Client: My target is a DUF3788 domain-containing protein from Bacillota: MFDRMLDKNSIPTIEEMNTYCGVNGNLFKEINHYLVEQLGTQTEIRFPYGNTYGWSITHREQQKLICDIFAEAGALTIMLRLSNKQFEAVYGEMHRYAQEHIDHKYICGDGGWIHYRVLSQEHVEDIKRLLKVKVCGVK

My starting design is a 76-residue minibinder: HRSPAERAAFLKDVFEKMPPPVREAVLRFVNLVRAGDDKDDEAFQALFRAVDKHRVPISPATLFALLDYLVKNYPQ

Here is the predicted structure of the unmutated complex.
């Protein structure tokens, strides 16, 4: 059970969120670091979708929402929306786990959302590809 | 198992029963997506806050399905 941080009245620090991720706190840190340092995002700790989703680190690049990262007991989940063209640009390079998430995305118009739980370094490698195409676009 | 027609009727009913402020937030998102407007992500967060504020009993999966339905089908 990957419990979320759902107490709206108790704003966590980034350090508390990292500790909450438990054994996968290193992956939480790595992804947040990648977004900030390599993709140039700015962060804010928010409660953007209410009690259904909980506290997140929201990443924006020049006012554009890139993703939300939710700390979970023993894991983390990244929520992001991509266009079909963006998903297609990286699909063939990805491991099966990421492909399954794209195959089951929540479709909306010319694209959709994935809720991508990170549990291993392999998952980190694949989500970085998706995040890069979101920020940098398709060539 | 729902047929496409039964699913459409269900989603239309869900939308029509939403409180007016929630319907407005939903339509704002839908219109921004149709226009290809970069502010659709902000509108998405605002509509979730409206759903939460007004305690609309909708699952995320149903909400996503509704949004896709309206993007494709809502009158212009």
């Amino acid at each position: 059970m990957f419990d979320r941080m759902l107490d709206k009245n108790s704003i966590p620090t980034i350090e508390e969120m990292n500790t909450y991720c438990g054994v996968n706190g290193n992956l939480f840190k790595e992804i947040n670091h990648y977004l900030v340092e390599q993709l140039g995002t700015q962060t804010e700790i928010r409660f953007p979708y209410g009690n259904t989703y909980g506290w997140s680190i929201t990443h924006r690049e020049q006012q554009k929402l890139i993703c939300d990262i939710f700390a979970e007991a023993g894991a983390l989940t990244i929520m992001l929306r991509l266009s079909n063209k963006q998903f297609e640009a990286v699909y063939g390079e990805m491991h099966r786990y990421a492909q399954e998430h794209i195959d089951h995305k929540y479709i909306c118009g010319d694209g959709g959302w994935i809720h991508y739980r990170v549990l291993s370094q392999e998952h980190v490698e694949d989500i970085k590809r998706l995040l890069k195409v979101k920020v940098c676009g398709v060539k | 198992h729902r047929s496409p027609a039964e699913r459409a009727a269900f989603l239309k009913d869900v939308f029509e029963k939403m409180p007016p402020p929630v319907r407005e937030a939903v339509l704002r998102f839908v219109n921004l997506v149709r226009a290809g407007d970069d502010k659709d992500d902000e509108a998405f967060q605002a509509l979730f806050r409206a759903v939460d504020k007004h305690r609309v009993p909708i699952s995320p999966a149903t909400l996503f399905a509704l949004l896709d339905y309206l993007v494709k089908n809502y009158p212009q």

How does it sit?

Consultant: Every structure and binding outcome here is computed rather than measured. The binder's third helix lays Phe44, Gln45 and Phe48 around target Tyr49, while its Asp40 and Asp41 form salt bridges with target Arg81 and Lys134. Binder Arg49 lies near target Arg46. From the fourth helix, Phe64 rests against target Met79, Tyr106, Trp113 and His115, and Asp68 meets target residues 107 to 109. The second helix puts Phe29 against target Cys108 and Trp113.

Client: What consequence does E42R/F44Y have for binding?

Consultant: Predicted binding becomes weaker. Binder Tyr44 keeps the phenylalanine's contacts, reaches target Leu65 and hydrogen-bonds to target Tyr49, while position 42 stays peripheral. Target Arg81 switches its salt bridge from binder Asp40 to Asp38. The hydroxyl may fit poorly among nonpolar neighbours, but the charge reversal could also be responsible.

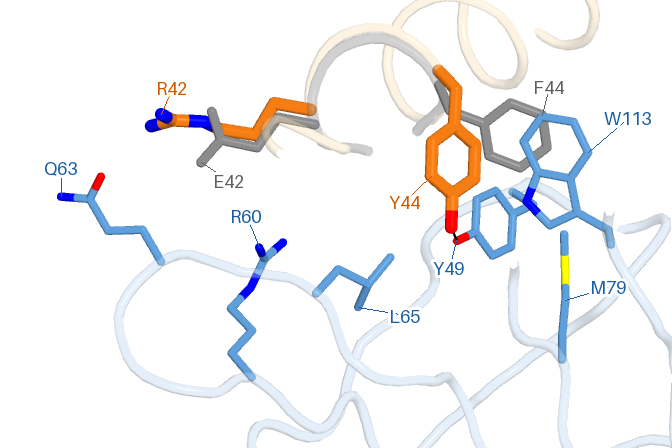
F44Y/E42R near target Tyr49, Arg60 and Trp113, with old side chains gray, new ones orange and target residues blue. The close-ups each come from a single predicted structure, whose polar contacts are dashed; some don't hold up in repeat predictions, and the text doesn't count them.

Client: Hypothetically, would F64W/V71L make binding worse or better?

Consultant: Worse, the prediction says. Binder Trp64 keeps the old ring's partners and adds a hydrogen bond to target Tyr53, and binder Leu71 settles against target Cys108. However, binder Asp68 loses its hold on target Ile107, Cys108 and Gly109, so the extra bulk may unseat that part of the fourth helix.

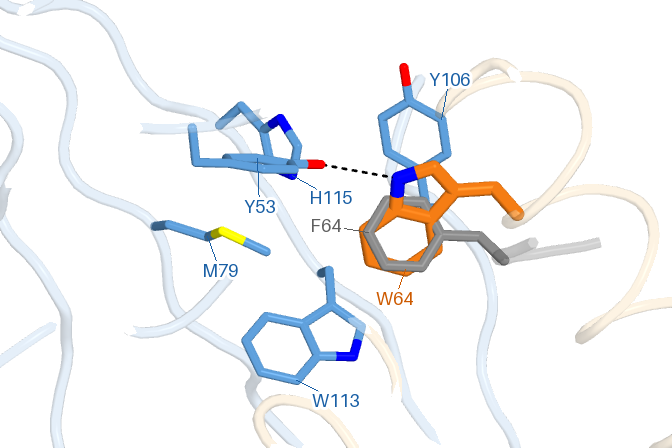
F64W beside target Tyr53, Tyr106 and Trp113.

Client: I'm planning to introduce F44W/F48I. What happens to binding?

Consultant: Computed binding decreases. Binder position 44 loses target Met79, position 48 loses target Tyr53, and binder Gln45 lets go of target Pro48 and Tyr49. Enlarging one ring while removing the other probably disturbs the fit around this target loop.

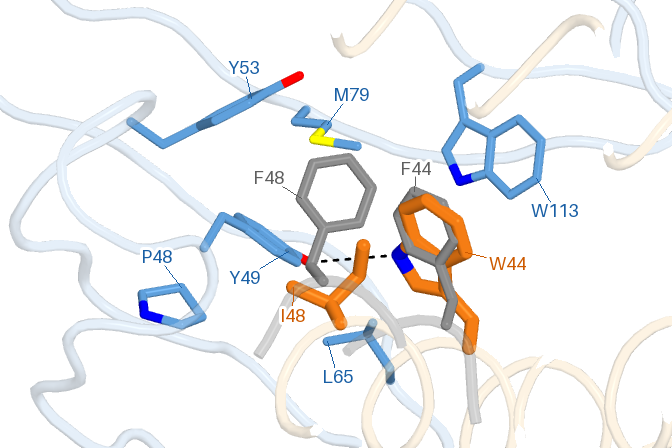
F44W/F48I with target Tyr49, Tyr53, Met79 and Trp113.

Client: Does F44L tighten or loosen the modelled complex?

Consultant: It tightens the modelled complex and becomes the template. Binder Leu44 still touches target Tyr49 and Trp113, though no longer Met79. Binder Arg49 gains contacts with target Pro48 and Tyr49, including a backbone hydrogen bond, while binder Phe64 loses target Met79 and His115. A smaller hydrophobic side chain may let the helix seat better, consistent with the poorer tyrosine and tryptophan variants.

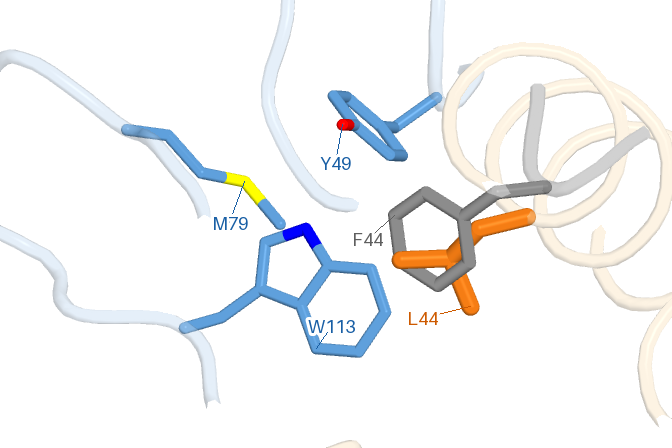
F44L among target Tyr49, Met79 and Trp113.

Client: Would the F64V/D68Y variant hurt the binder's grip?

Consultant: Yes, it is predicted to weaken binding greatly. In the template, binder Phe64 leans on target Tyr106 and Trp113, and binder Asp68 hydrogen-bonds to the backbone of target Gly109. The variant has no reliable placement, so I can only infer that replacing both removes important support for the fourth helix.

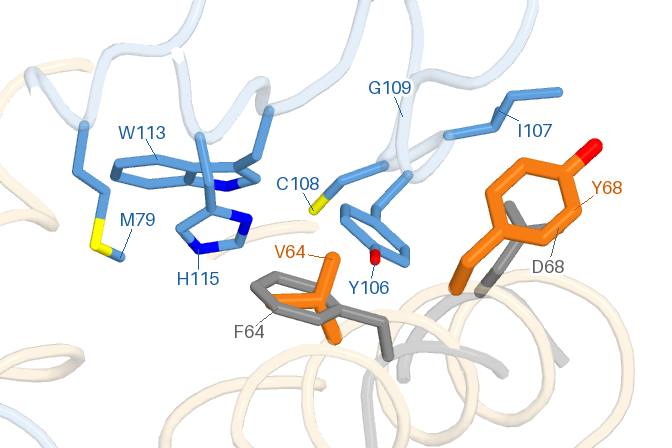
F64V/D68Y with target Tyr106, Gly109 and Trp113.

Client: Is E42D an improvement over the template?

Consultant: No, predicted binding is on par, so the template stays. Glutamate and aspartate at this third-helix position both form a salt bridge with target Arg60, suggesting that either length serves. Binder Phe64 regains target His115 without evident benefit.

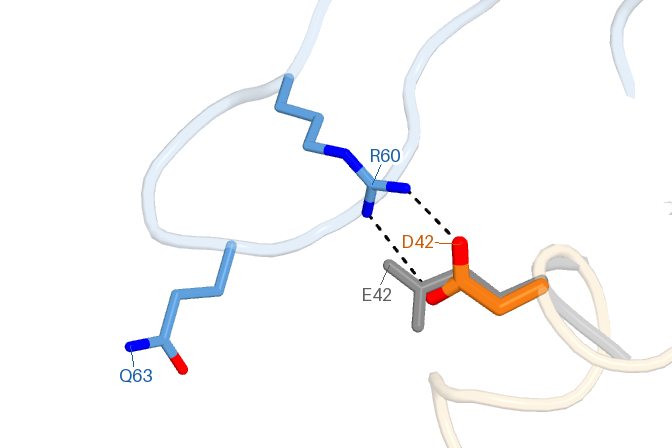
E42D near target Arg60 and Gln63.

Client: What does F48R/R49K do to binding?

Consultant: Binding becomes weaker in the model. Binder Arg48 gives up the ring's contact with target Tyr53 and pairs with target Asp68, while binder Lys49 loses arginine's hold on target Pro48 and Tyr49. The binder shifts, parting its Leu44 from target Tyr49 and its Glu42 from target Arg60. The new salt bridge apparently cannot repay those losses.

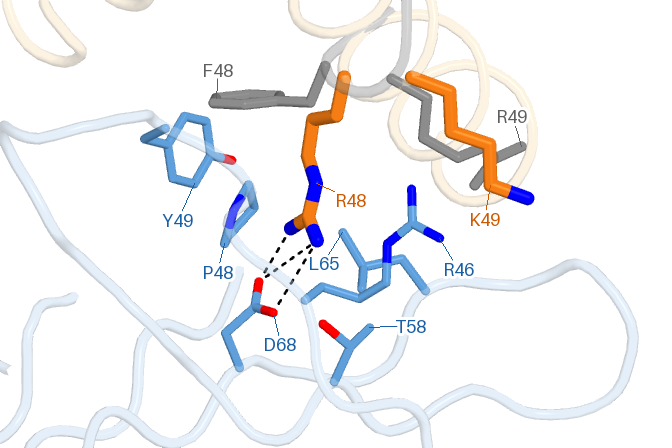
F48R/R49K near target Pro48, Tyr49 and Asp68, with the old binder laid onto the new pose.

Client: Would Q45Y/F64W make this a worse binder or a better one?

Consultant: Far worse, by prediction, with no dependable bound arrangement to inspect. The template's Gln45 fits against target Pro48 and Tyr49 and hydrogen-bonds to target Asp68. Tyrosine may be too bulky there, but binder Trp64 also appears in an earlier, poorer variant, so neither takes sole blame.

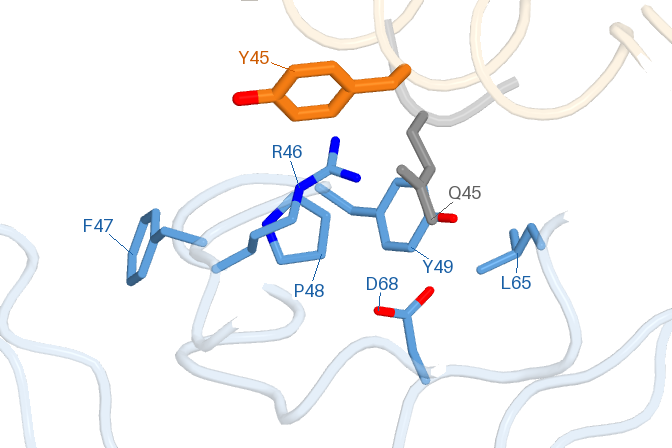
Q45Y with target Pro48, Tyr49 and Asp68.

Client: Suppose I introduce F29W/D52M. What happens?

Consultant: Predicted binding decreases sharply, and the binder's position becomes uncertain. In the template, its Phe29 touches target Cys108 and Trp113, while its Asp52, on the third helix, meets target Gly50 and hydrogen-bonds to the backbone of target Asn51. Methionine is poorly suited to that bond and tryptophan needs more room; either might matter.

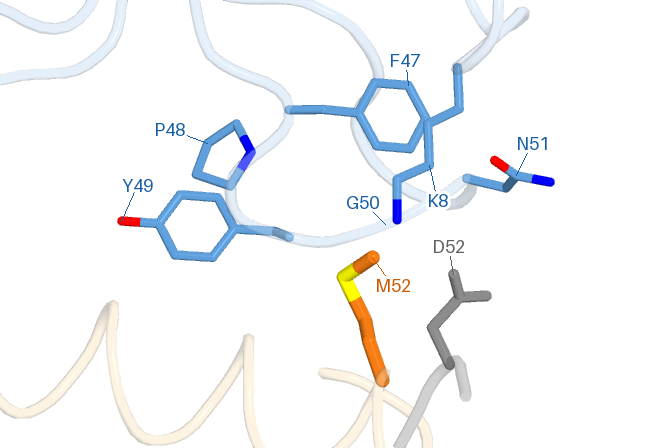
D52M beside target Gly50 and Asn51.

Client: In the model, does D41L/V71N tighten or loosen the complex?

Consultant: It loosens the modelled complex. Binder Leu41 keeps target Leu65 and adds Trp113, but forfeits the salt bridge to target Lys134. Binder Asn71 moves against target Cys108, while binder Asp68 loses its hydrogen bond to target Gly109. The added packing seems a poor trade for those polar links.

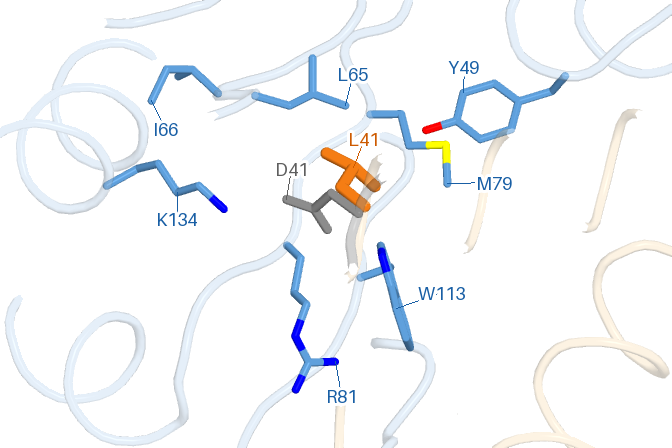
D41L near target Leu65, Trp113 and Lys134.

Client: Would Q45R/A61E hurt the grip on the target?

Consultant: Yes, it is expected to weaken binding. Binder Arg45 turns glutamine's hydrogen bond with target Asp68 into a salt bridge, but also brings positive charge near target Arg60. On the fourth helix, Glu61 presses against target Tyr106, which alanine only brushes. Repulsion, or the cost of partly burying glutamate, could outweigh the gains.

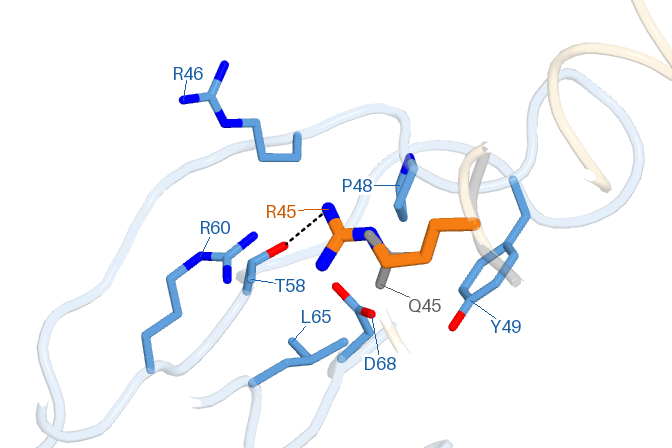
Q45R with target Tyr49, Arg60 and Asp68.

Client: Does F48L/A61I improve on the template?

Consultant: No, it's a large step backward in predicted binding, and no trustworthy complex emerges. Binder Phe48 spans target Tyr49 and Tyr53, which leucine may be unable to do. That fits the poorer isoleucine and arginine variants at 48, although each carries a second substitution, as this one does beside target Tyr106.

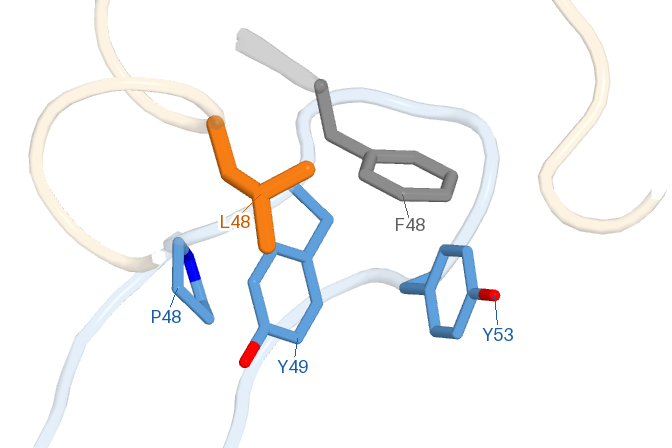
F48L with target Pro48, Tyr49 and Tyr53.

Client: What is the consequence of R49K/A61I?

Consultant: Computed binding becomes weaker. Binder Lys49 keeps a positive charge near target Arg46 but loses arginine's hydrogen bond to target Pro48 and contact with target Tyr49. Binder Ile61 gains packing against target Tyr106, while binder Asp52 loses its bond to target Asn51. Lysine may retain arginine's drawback with fewer of its benefits.

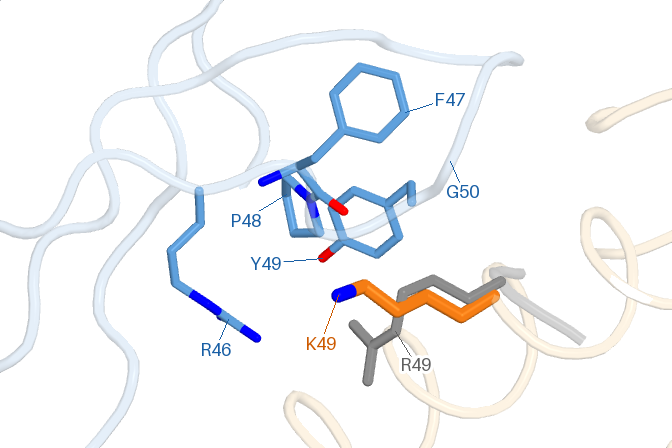
R49K near target Arg46, Pro48 and Tyr49.

Client: Hypothetically, is binding worse or better with D40A/R49Q?

Consultant: Far better in the prediction, and this becomes the template, with F44L retained. Neutral binder Gln49 removes the like-charge pairing with target Arg46 and hydrogen-bonds to the backbone of target Phe47 as well as Pro48. Binder Ala40 surrenders the salt bridge to target Arg81, but binder Asp41 takes it over. Relief of repulsion is a plausible reason, though no variant separates the two substitutions.

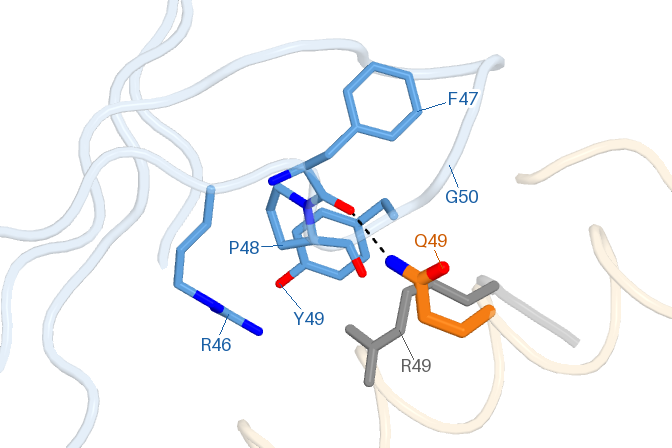
R49Q near target Arg46, Phe47 and Pro48.

Client: If I introduce F29V/E42D, what happens to binding?

Consultant: Predicted binding increases, and both join the template. Binder Val29 leaves target Cys108 and only grazes Trp113, but binder Val33 now meets target Arg81 and Cys108, and binder Ala61 meets target Tyr106. Binder Asp42 keeps the bridge to target Arg60, while binder Asp41 loses its bridge to target Arg81. Since E42D alone is neutral on an earlier template, closer seating around the smaller Val29 is a reasonable but unconfirmed explanation.

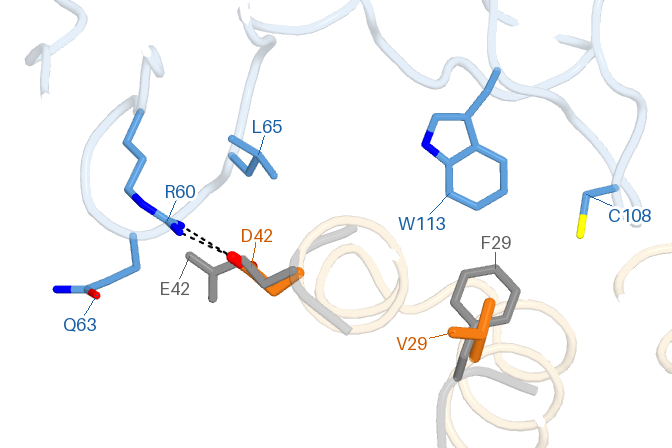
E42D/F29V with target Arg60, Leu65, Cys108 and Trp113.

Client: Would F64D/D68S hurt the binder's hold?

Consultant: Yes, predicted binding is much weaker, with no credible docking, so the template stands. Aspartate puts a charge where binder Phe64 meets the rings of target Tyr106, Trp113 and His115. Serine may be too short to copy binder Asp68's bond to target Gly109. Both explanations rest on the template's contacts alone.

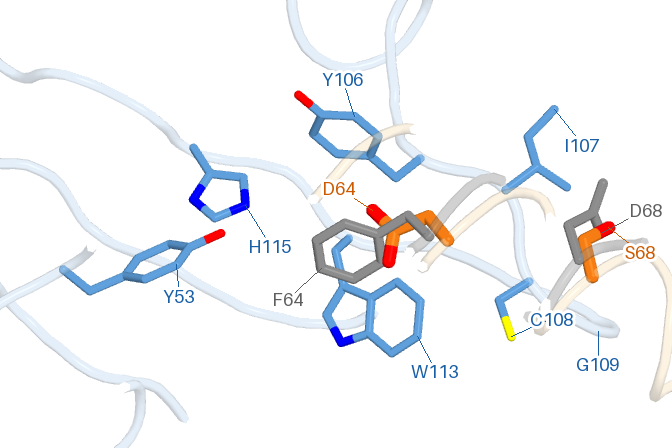
F64D/D68S with target Tyr106, Gly109, Trp113 and His115.

Client: Which design comes out best overall?

Consultant: The one carrying F29V/D40A/E42D/F44L/R49Q, predicted to bind far better than the start, with a confidently modelled interface: HRSPAERAAFLKDVFEKMPPPVREAVLRVVNLVRAGDDKADDALQALFQAVDKHRVPISPATLFALLDYLVKNYPQ

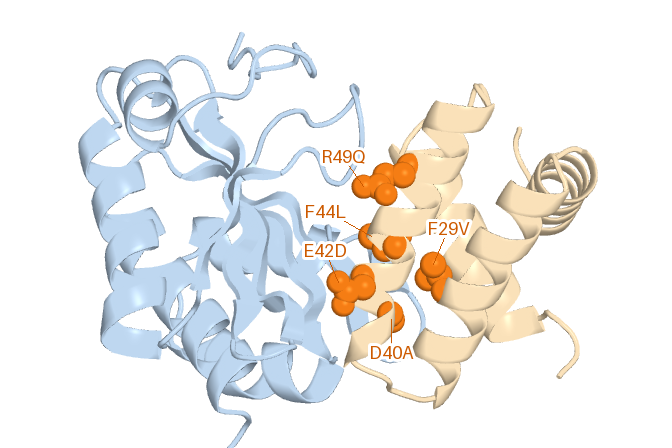
The final complex, with the target pale blue, the binder pale orange and side chains that differ from the start as orange spheres.

Client: What does this target want from a binder?

Consultant: The predictions favor a hydrophobic centre of carefully matched size: binder Leu44 against target Tyr49 and Trp113, Phe48 across target Tyr49 and Tyr53, and Phe64 against target Tyr106, Trp113 and His115. On the second helix, they favor a small residue at 29, with Val33 covering target Cys108.

Around that centre, they favor binder acids at 38, 41 and 42, facing target Lys64, Lys134 and Arg60, and binder Asp68 bonding to the backbone of target Gly109. Neutral glutamines suit binder positions 45 and 49, supplying hydrogen bonds near the target's arginines.

They disfavor positive charge at binder positions 42, 45 and 49, larger rings at 29, 44, 45 and 64, and replacing binder Asp41, Phe48, Asp52, Phe64 or Asp68. Most of that evidence comes from paired substitutions, so the preference for leucine over phenylalanine at 44 is the most directly supported.